Student: The target is a virulence factor domain-containing protein from Alphaproteobacteria. Its site spans a helical region, neighbouring strands and a loop.

The target sequence is: MANLITLYWRDIPAQVIAERGRGRNREQAKIELPKRFSIAIDAAAMRDGADGTDDYLAEWRRADPVTCGEDLDAEARMHAEKLEHDYPSERVKLLVENGGFQPNN

The starting minibinder, 73 residues long, is: MKFSDYSEEEQQRLYEGFRNFIFVIFNLEPEDLDEEIIRKRARDVKEKFKKYIDDDNFAEYLVRELKKWLKEQ

Here is the predicted structure of the unmutated complex.
């Protein structure tokens, strides 16, 4: 079965992976989100104490996998586009201002 | 800053953070790791973070600690 995995730093998305198989036969399609997301992650980390390299490293996470269709490239592209739409500049700015965390309590 | 300048407690927290970073960013599980992958990814991490940790031996430290950790799994 194929799975879709989103990589986050805290609550800021960074990359989408669609994958199938195991070990040597494992197939993956990876899409990095636009640079504004990595810039936001850097900004949020700096606001929360840039000297804390260990804290920065520990906050990377994989979201729970979601079953997806078998066309890995198409699935990864569609989800990356959805994330770009769901995270407009205004939302990303709020995430940065809140240290990378989603602001709803 | 040299990695040896950190206390033992700080070194442990940094190692654990780098381990998390490697598994998440490279989308790896313990069963995916072999000698070649461990060495490659440790070098990638050393280069990415050399602005913050300026230590020629850092990649080998990561390799050693990852191998040790894998034996305990």
């Amino acid at each position: 079965m194929a799975n879709l995995i989103t990589l986050y730093w805290r609550d800021i998305p960074a990359q989408v992976i669609a994958e199938r198989g195991r070990g040597r036969n494992r197939e993956q399609a990876k899409i990095e989100l636009p640079k504004r997301f990595s810039i936001a992650i850097d900004a949020a980390a700096m606001r929360d104490g840039a000297d804390g390299t260990d804290d920065y490293l520990a906050e990377w996470r994989r979201a729970d996998p979601v079953t997806c269709g078998e066309d890995l490239d198409a699935e990864a592209r569609m989800h990356a586009e959805k994330l770009e739409h769901d995270y407009p500049s205004e939302r990303v700015k709020l995430l940065v201002e809140n240290g990378g965390f989603q602001p709803n309590n | 800053m040299k990695f040896s300048d950190y206390s033992e407690e700080e070194q442990q927290r940094l190692y654990e953070g780098f381990r998390n970073f490697i598994f998440v960013i490279f989308n790896l599980e313990p069963e995916d790791l072999d000698e070649e992958i461990i060495r490659k990814r440790a070098r990638d991490v050393k280069e990415k973070f050399k602005k913050y940790i300026d230590d020629d031996n850092f990649a080998e430290y990561l390799v050693r600690e990852l191998k040790k950790w894998l034996k305990e799994q």

How do they meet?

Tutor: All structures and binding outcomes here are computed estimates, with none measured. The binder's first helix lies against target T53, D54, L57 and W60. The loop after it reaches target E19, R26 and R62, and its second helix adds packing. Each trial is compared with the parent, the best design so far.

Student: What happens with F21->Y and N27->D together?

Tutor: The pair is predicted to weaken binding. In the parent, F21 in the first helix rests on target L57 and W60, while loop residue N27 touches target I17 and hydrogen-bonds to E19. A hydroxyl may suit that hydrophobic patch poorly, or an acid may repel E19, but the variant has no reliable pose to tell us.

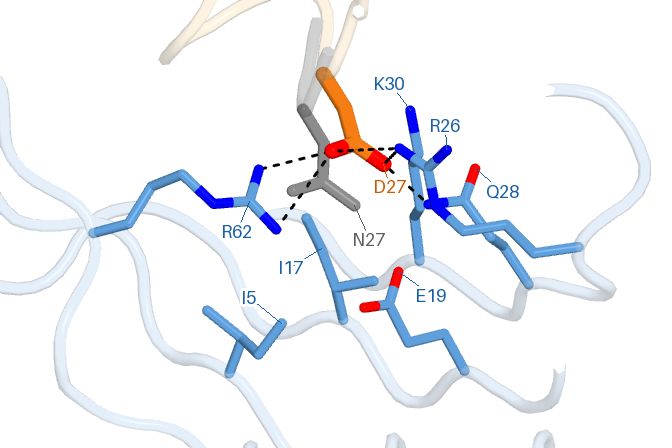
N27->D is shown near target I17, E19, R26 and R62, with the old side chain gray, the new one orange and target residues blue. These views use one predicted model apiece and draw its polar contacts as dashes; a bond that most other predictions lack is treated as absent in the text.

Student: And F49->M, in the second helix?

Tutor: That substitution is predicted to weaken binding. Binder F49 sits against target T53 and L57. Flexible methionine may fit there less well, though the variant's placement is uncertain.

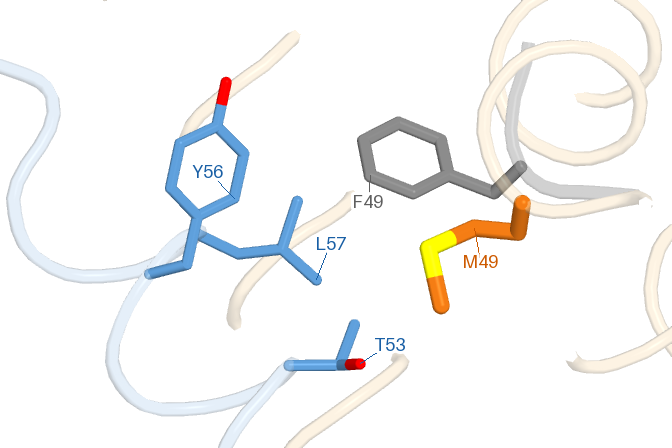
F49->M is laid onto the parent's pose beside target T53, Y56 and L57.

Student: What about N27->M?

Tutor: Weaker binding is predicted. Methionine could still touch target I17, but cannot replace asparagine as a hydrogen-bond donor to target E19. This is an inference, since no dependable pose emerges.

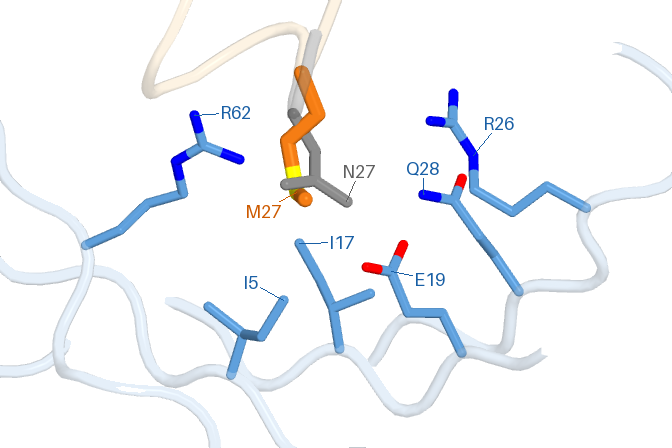
N27->M appears among target I17, E19, R26 and R62.

Student: How does N27->E fare?

Tutor: It too is predicted to weaken binding. Glutamate is longer than asparagine and could bring its negative charge uncomfortably close to target E19, although the geometry is unresolved.

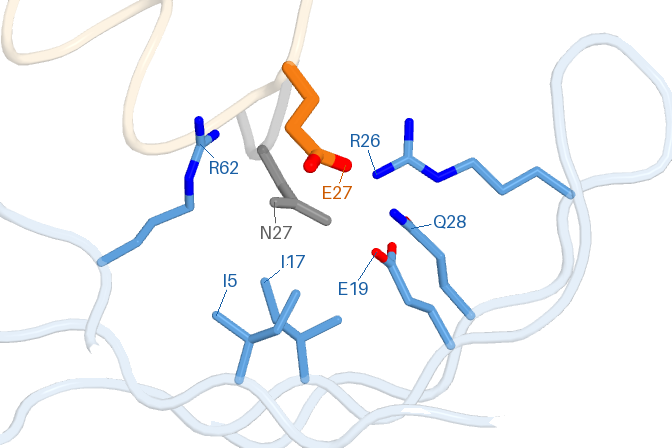
N27->E is overlaid on the parent's pose near target I17, E19 and R26.

Student: What does F26->Q do?

Tutor: It is predicted to weaken binding. Binder F26, at the end of the first helix, only grazes target K30, and the variant cannot be placed reliably, so the contacts do not explain this result.

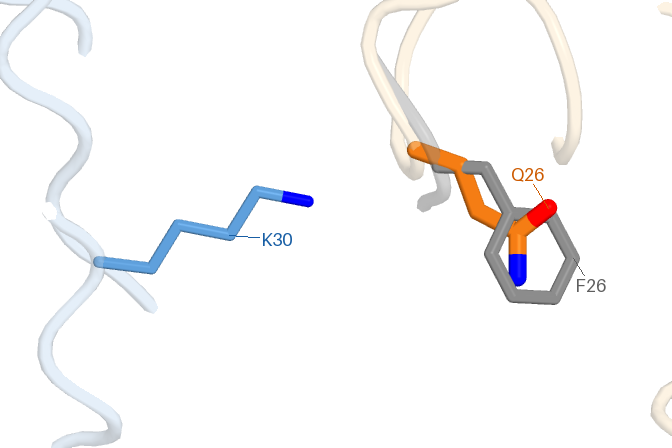
F26->Q is shown beside target K30.

Student: And G17->W with N20->G?

Tutor: Together they are predicted to weaken binding. Binder G17 lies just against target L57 and A58, where tryptophan may be too bulky. Binder N20 hydrogen-bonds to the backbone of target L57 and W60; glycine removes its side chain and may loosen the helix. With the pose uncertain, either could be responsible.

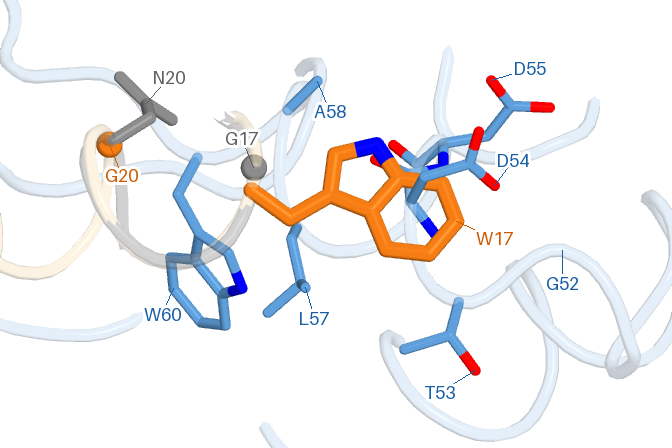
G17->W and N20->G are laid onto the parent's pose near target L57, A58 and W60.

Student: What comes of E10->K, F18->A and I25->V?

Tutor: This trial is predicted to strengthen binding greatly, and all three substitutions enter the new parent. Binder E10 has no steady contact, whereas K10 lies against target D54 and forms a salt bridge with it. Binder A18 gives up most of the phenylalanine's contact with target L57, and V25 keeps the packing on target W60. Elsewhere, binder N20 gains contact with target A58, and binder N27 a hydrogen bond to target R62. Matching the charge of D54 plausibly helps, but no substitution is isolated.

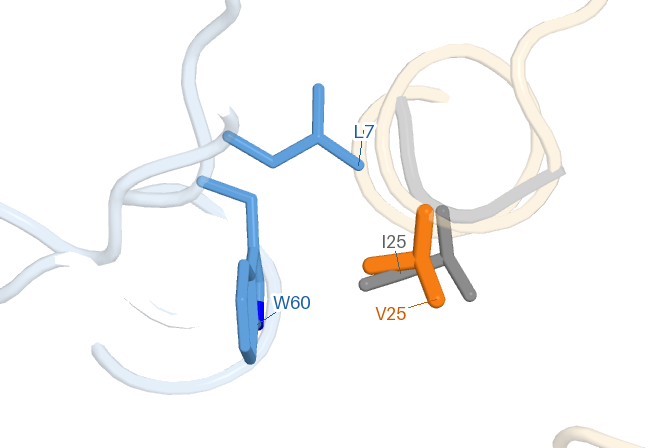
I25->V is shown with target L7 and W60.

Student: From that parent, what about K10->V and V24->I?

Tutor: They are predicted to weaken binding sharply. Valine cannot keep the salt bridge to target D54, and isoleucine may crowd the spot where binder V24 meets target W60 and R61. There is no trustworthy pose to check either idea.

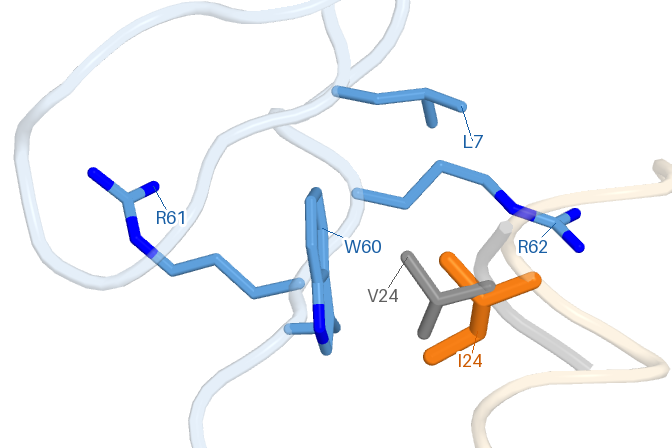
V24->I appears beside target L7, W60, R61 and R62.

Student: And N20->R, L33->Q and Y52->I?

Tutor: Much weaker binding is predicted. The short amide of binder N20 bonds to the backbone of target L57, A58 and W60, an arrangement arginine probably cannot copy. In the parent's loops, L33 brushes target R24, and Y52 brushes target M46 and T53. Their share is unknown, and the variant's pose is unsettled.

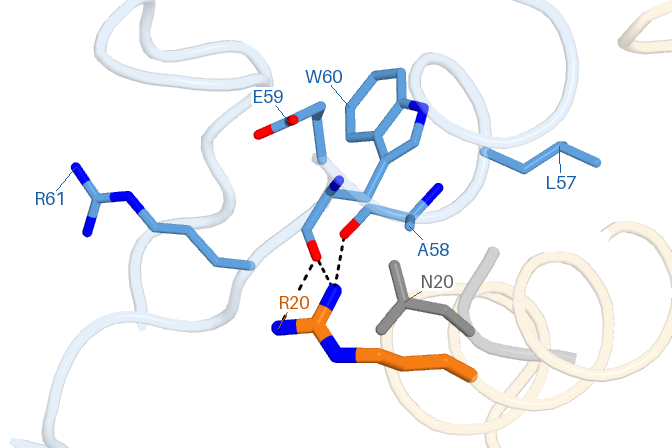
N20->R is shown near target L57, A58 and W60.

Student: What does D34->T do?

Tutor: It is predicted to strengthen binding and is carried forward. This binder loop position trades a salt bridge with target R24 for simple packing against it. The contacts alone do not explain the gain, though exposed salt bridges often contribute little because water competes for both charges.

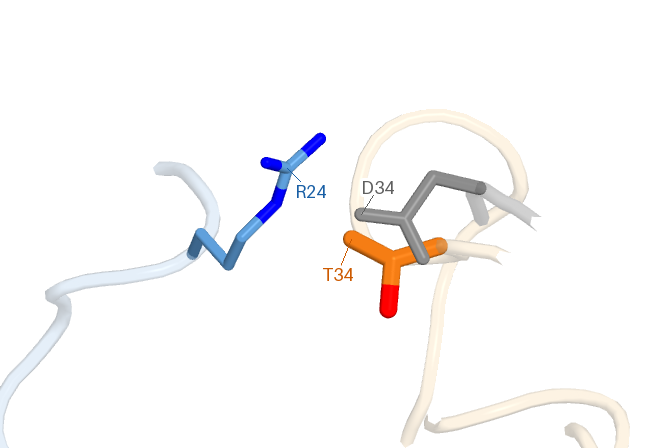
D34->T is shown next to target R24.

Student: How about G17->L, F26->V and L28->Y?

Tutor: The combination is predicted to weaken binding greatly. Leucine adds bulk near target L57 and A58, valine removes the ring near target K30, and tyrosine could disturb the loop where the backbone of binder L28 bonds to target R62. Without a reliable pose, these remain possibilities.

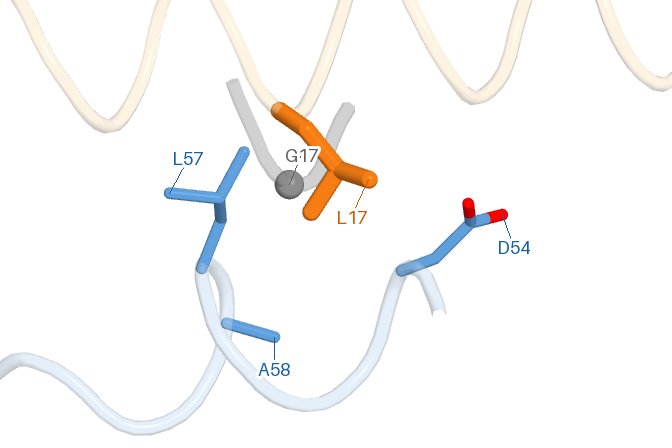
G17->L appears with target D54, L57 and A58.

Student: And K48->N?

Tutor: This single substitution is predicted to weaken binding greatly. Binder K48, in the second helix, lies against target Y56, while N48 makes no steady contact. Lysine's long hydrocarbon stem probably supplies reach that asparagine lacks. Hydrogen bonds between binder D32 and target R24 also disappear.

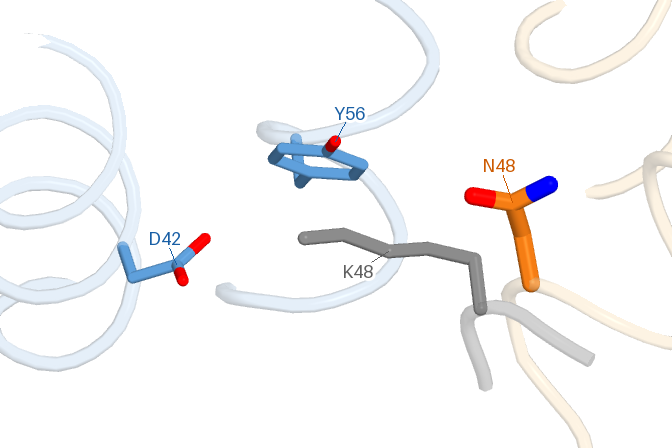
K48->N is shown with target D42 and Y56.

Student: What happens with L28->M, E31->M and V45->S?

Tutor: They are predicted to weaken binding by a wide margin. Binder L28 and E31 use their backbones to bond to target R62 and R24, respectively, and binder V45 scarcely reaches target L57. The new side chains might alter the loop's shape or the binder's own packing, but the modelled complex is too uncertain to say.

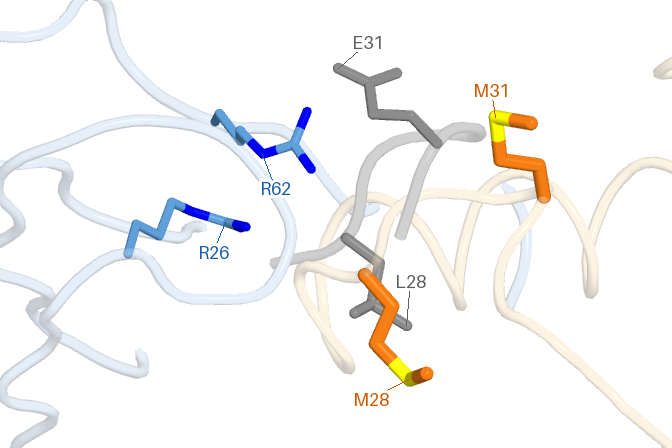
E31->M and L28->M are laid onto the parent's pose near target R26 and R62.

Student: What about R13->K with F49->L?

Tutor: The pair is predicted to strengthen binding, and both join the parent. Binder R13 forms a salt bridge with target D54, which K13 hardly touches. Binder L49 keeps the phenylalanine's contacts with target T53, Y56 and L57, while binder D32 loses its hydrogen bonds to target R24. Leucine may fit the patch better, but the contacts show no clear gain and neither substitution is tested alone.

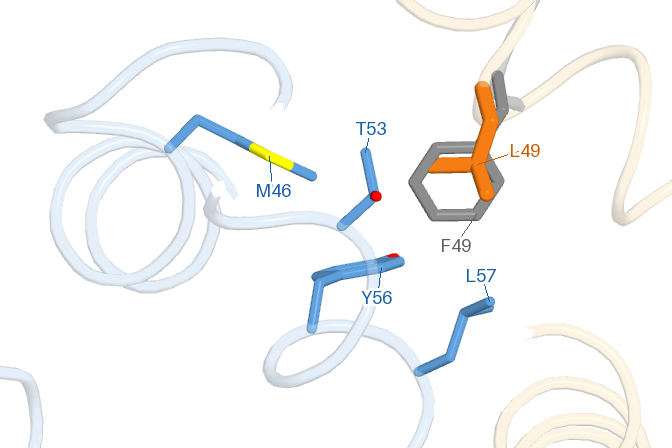
F49->L is shown among target M46, T53, Y56 and L57.

Student: And K10->M, F21->R and F23->D?

Tutor: These are predicted to weaken binding greatly. Binder M10 touches target D54 without a salt bridge. Binder R21 keeps target W60 but loses Y56 and L57. Binder D23 forms salt bridges with target K30 and R62 in place of a backbone bond to R62. The pose shifts: binder L14 and A18 gain packing, but N20 loses its bonds to target L57 and A58, and binder V24 leaves target W60. The new charge pairs apparently cannot make up for the disturbed centre.

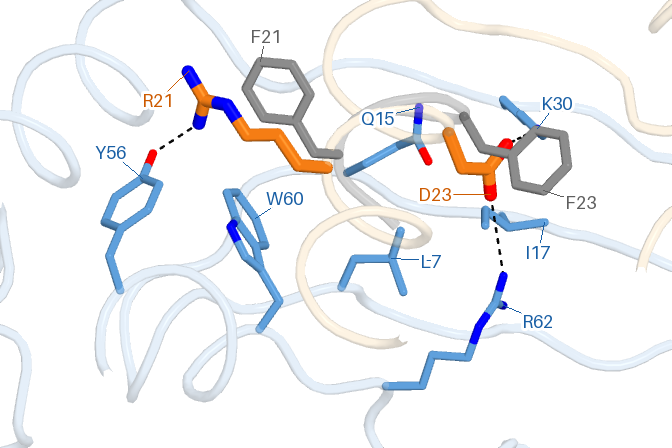
F21->R and F23->D are shown near target K30, Y56, W60 and R62, with the parent laid onto the new pose.

Student: What does N27->D do by itself?

Tutor: It is predicted to leave binding about unchanged, so the parent keeps N27. Aspartate gains a salt bridge with target R26 but puts like charge beside target E19, where asparagine makes a hydrogen bond. Binder F23, L28 and E29 lose their links to target R62, while binder K10, L14 and V24 gain contacts. These effects seem to cancel. That casts suspicion on F21->Y in the first trial, although the parent differs.

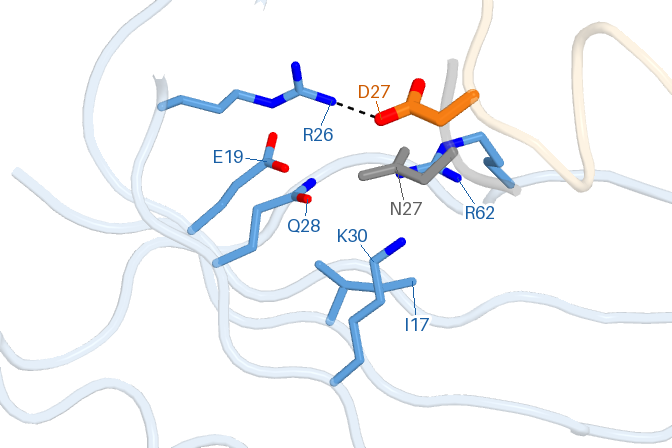
N27->D appears among target I17, E19, R26 and R62.

Student: And F21->V with T34->M?

Tutor: That pair is predicted to weaken binding greatly. Binder V21 reaches only target L57, whereas F21 also spans Y56 and W60. Binder position 34 just skims target R24 either way, and binder L28 loses its backbone bond to target R62. The missing ring is the likelier cause, though it is not isolated.

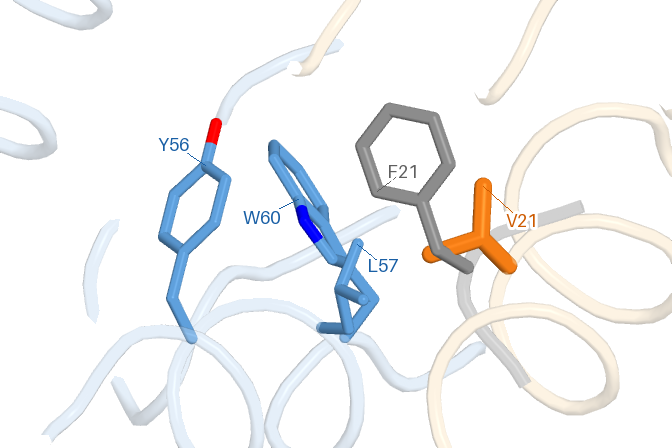
F21->V is shown against target Y56, L57 and W60.

Student: Which design ranks best overall?

Tutor: The one carrying E10->K, R13->K, F18->A, I25->V, D34->T and F49->L. Its interface is modelled with confidence, and it is predicted to bind far more strongly than the start.

Its sequence is: MKFSDYSEEKQQKLYEGARNFIFVVFNLEPEDLTEEIIRKRARDVKEKLKKYIDDDNFAEYLVRELKKWLKEQ

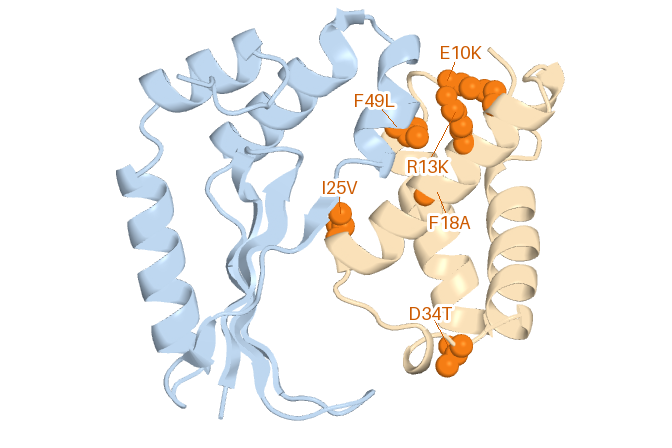
The whole final complex is shown with the target pale blue, the binder pale orange and side chains that differ from the start as orange spheres.

Student: So what does this target want from a binder?

Tutor: The predictions favor hydrophobic cover for target T53, Y56, L57 and W60. On the binder, that means a phenyl ring at 21, compact valines at 24 and 25, and leucines at 14 and 49, with Y52 extending the cover toward target M46.

Around this centre, they favor short amides: binder N20 for the target backbone, and binder N27 for target E19 and R62, although aspartate is tolerated at 27. Long, positive side chains suit binder position 10, facing target D54, and position 48, facing target D42 and Y56. The binder's loop meets the target's arginines through its backbone and the acids E29 and D32, with threonine preferred to aspartate at 34.

Single substitutions in the binder argue against glutamine at 26, methionine or glutamate at 27, asparagine at 48 and methionine at 49. Combined trials suggest, less firmly, avoiding bulk at 17 and leaving N20, F21 and L28 in place.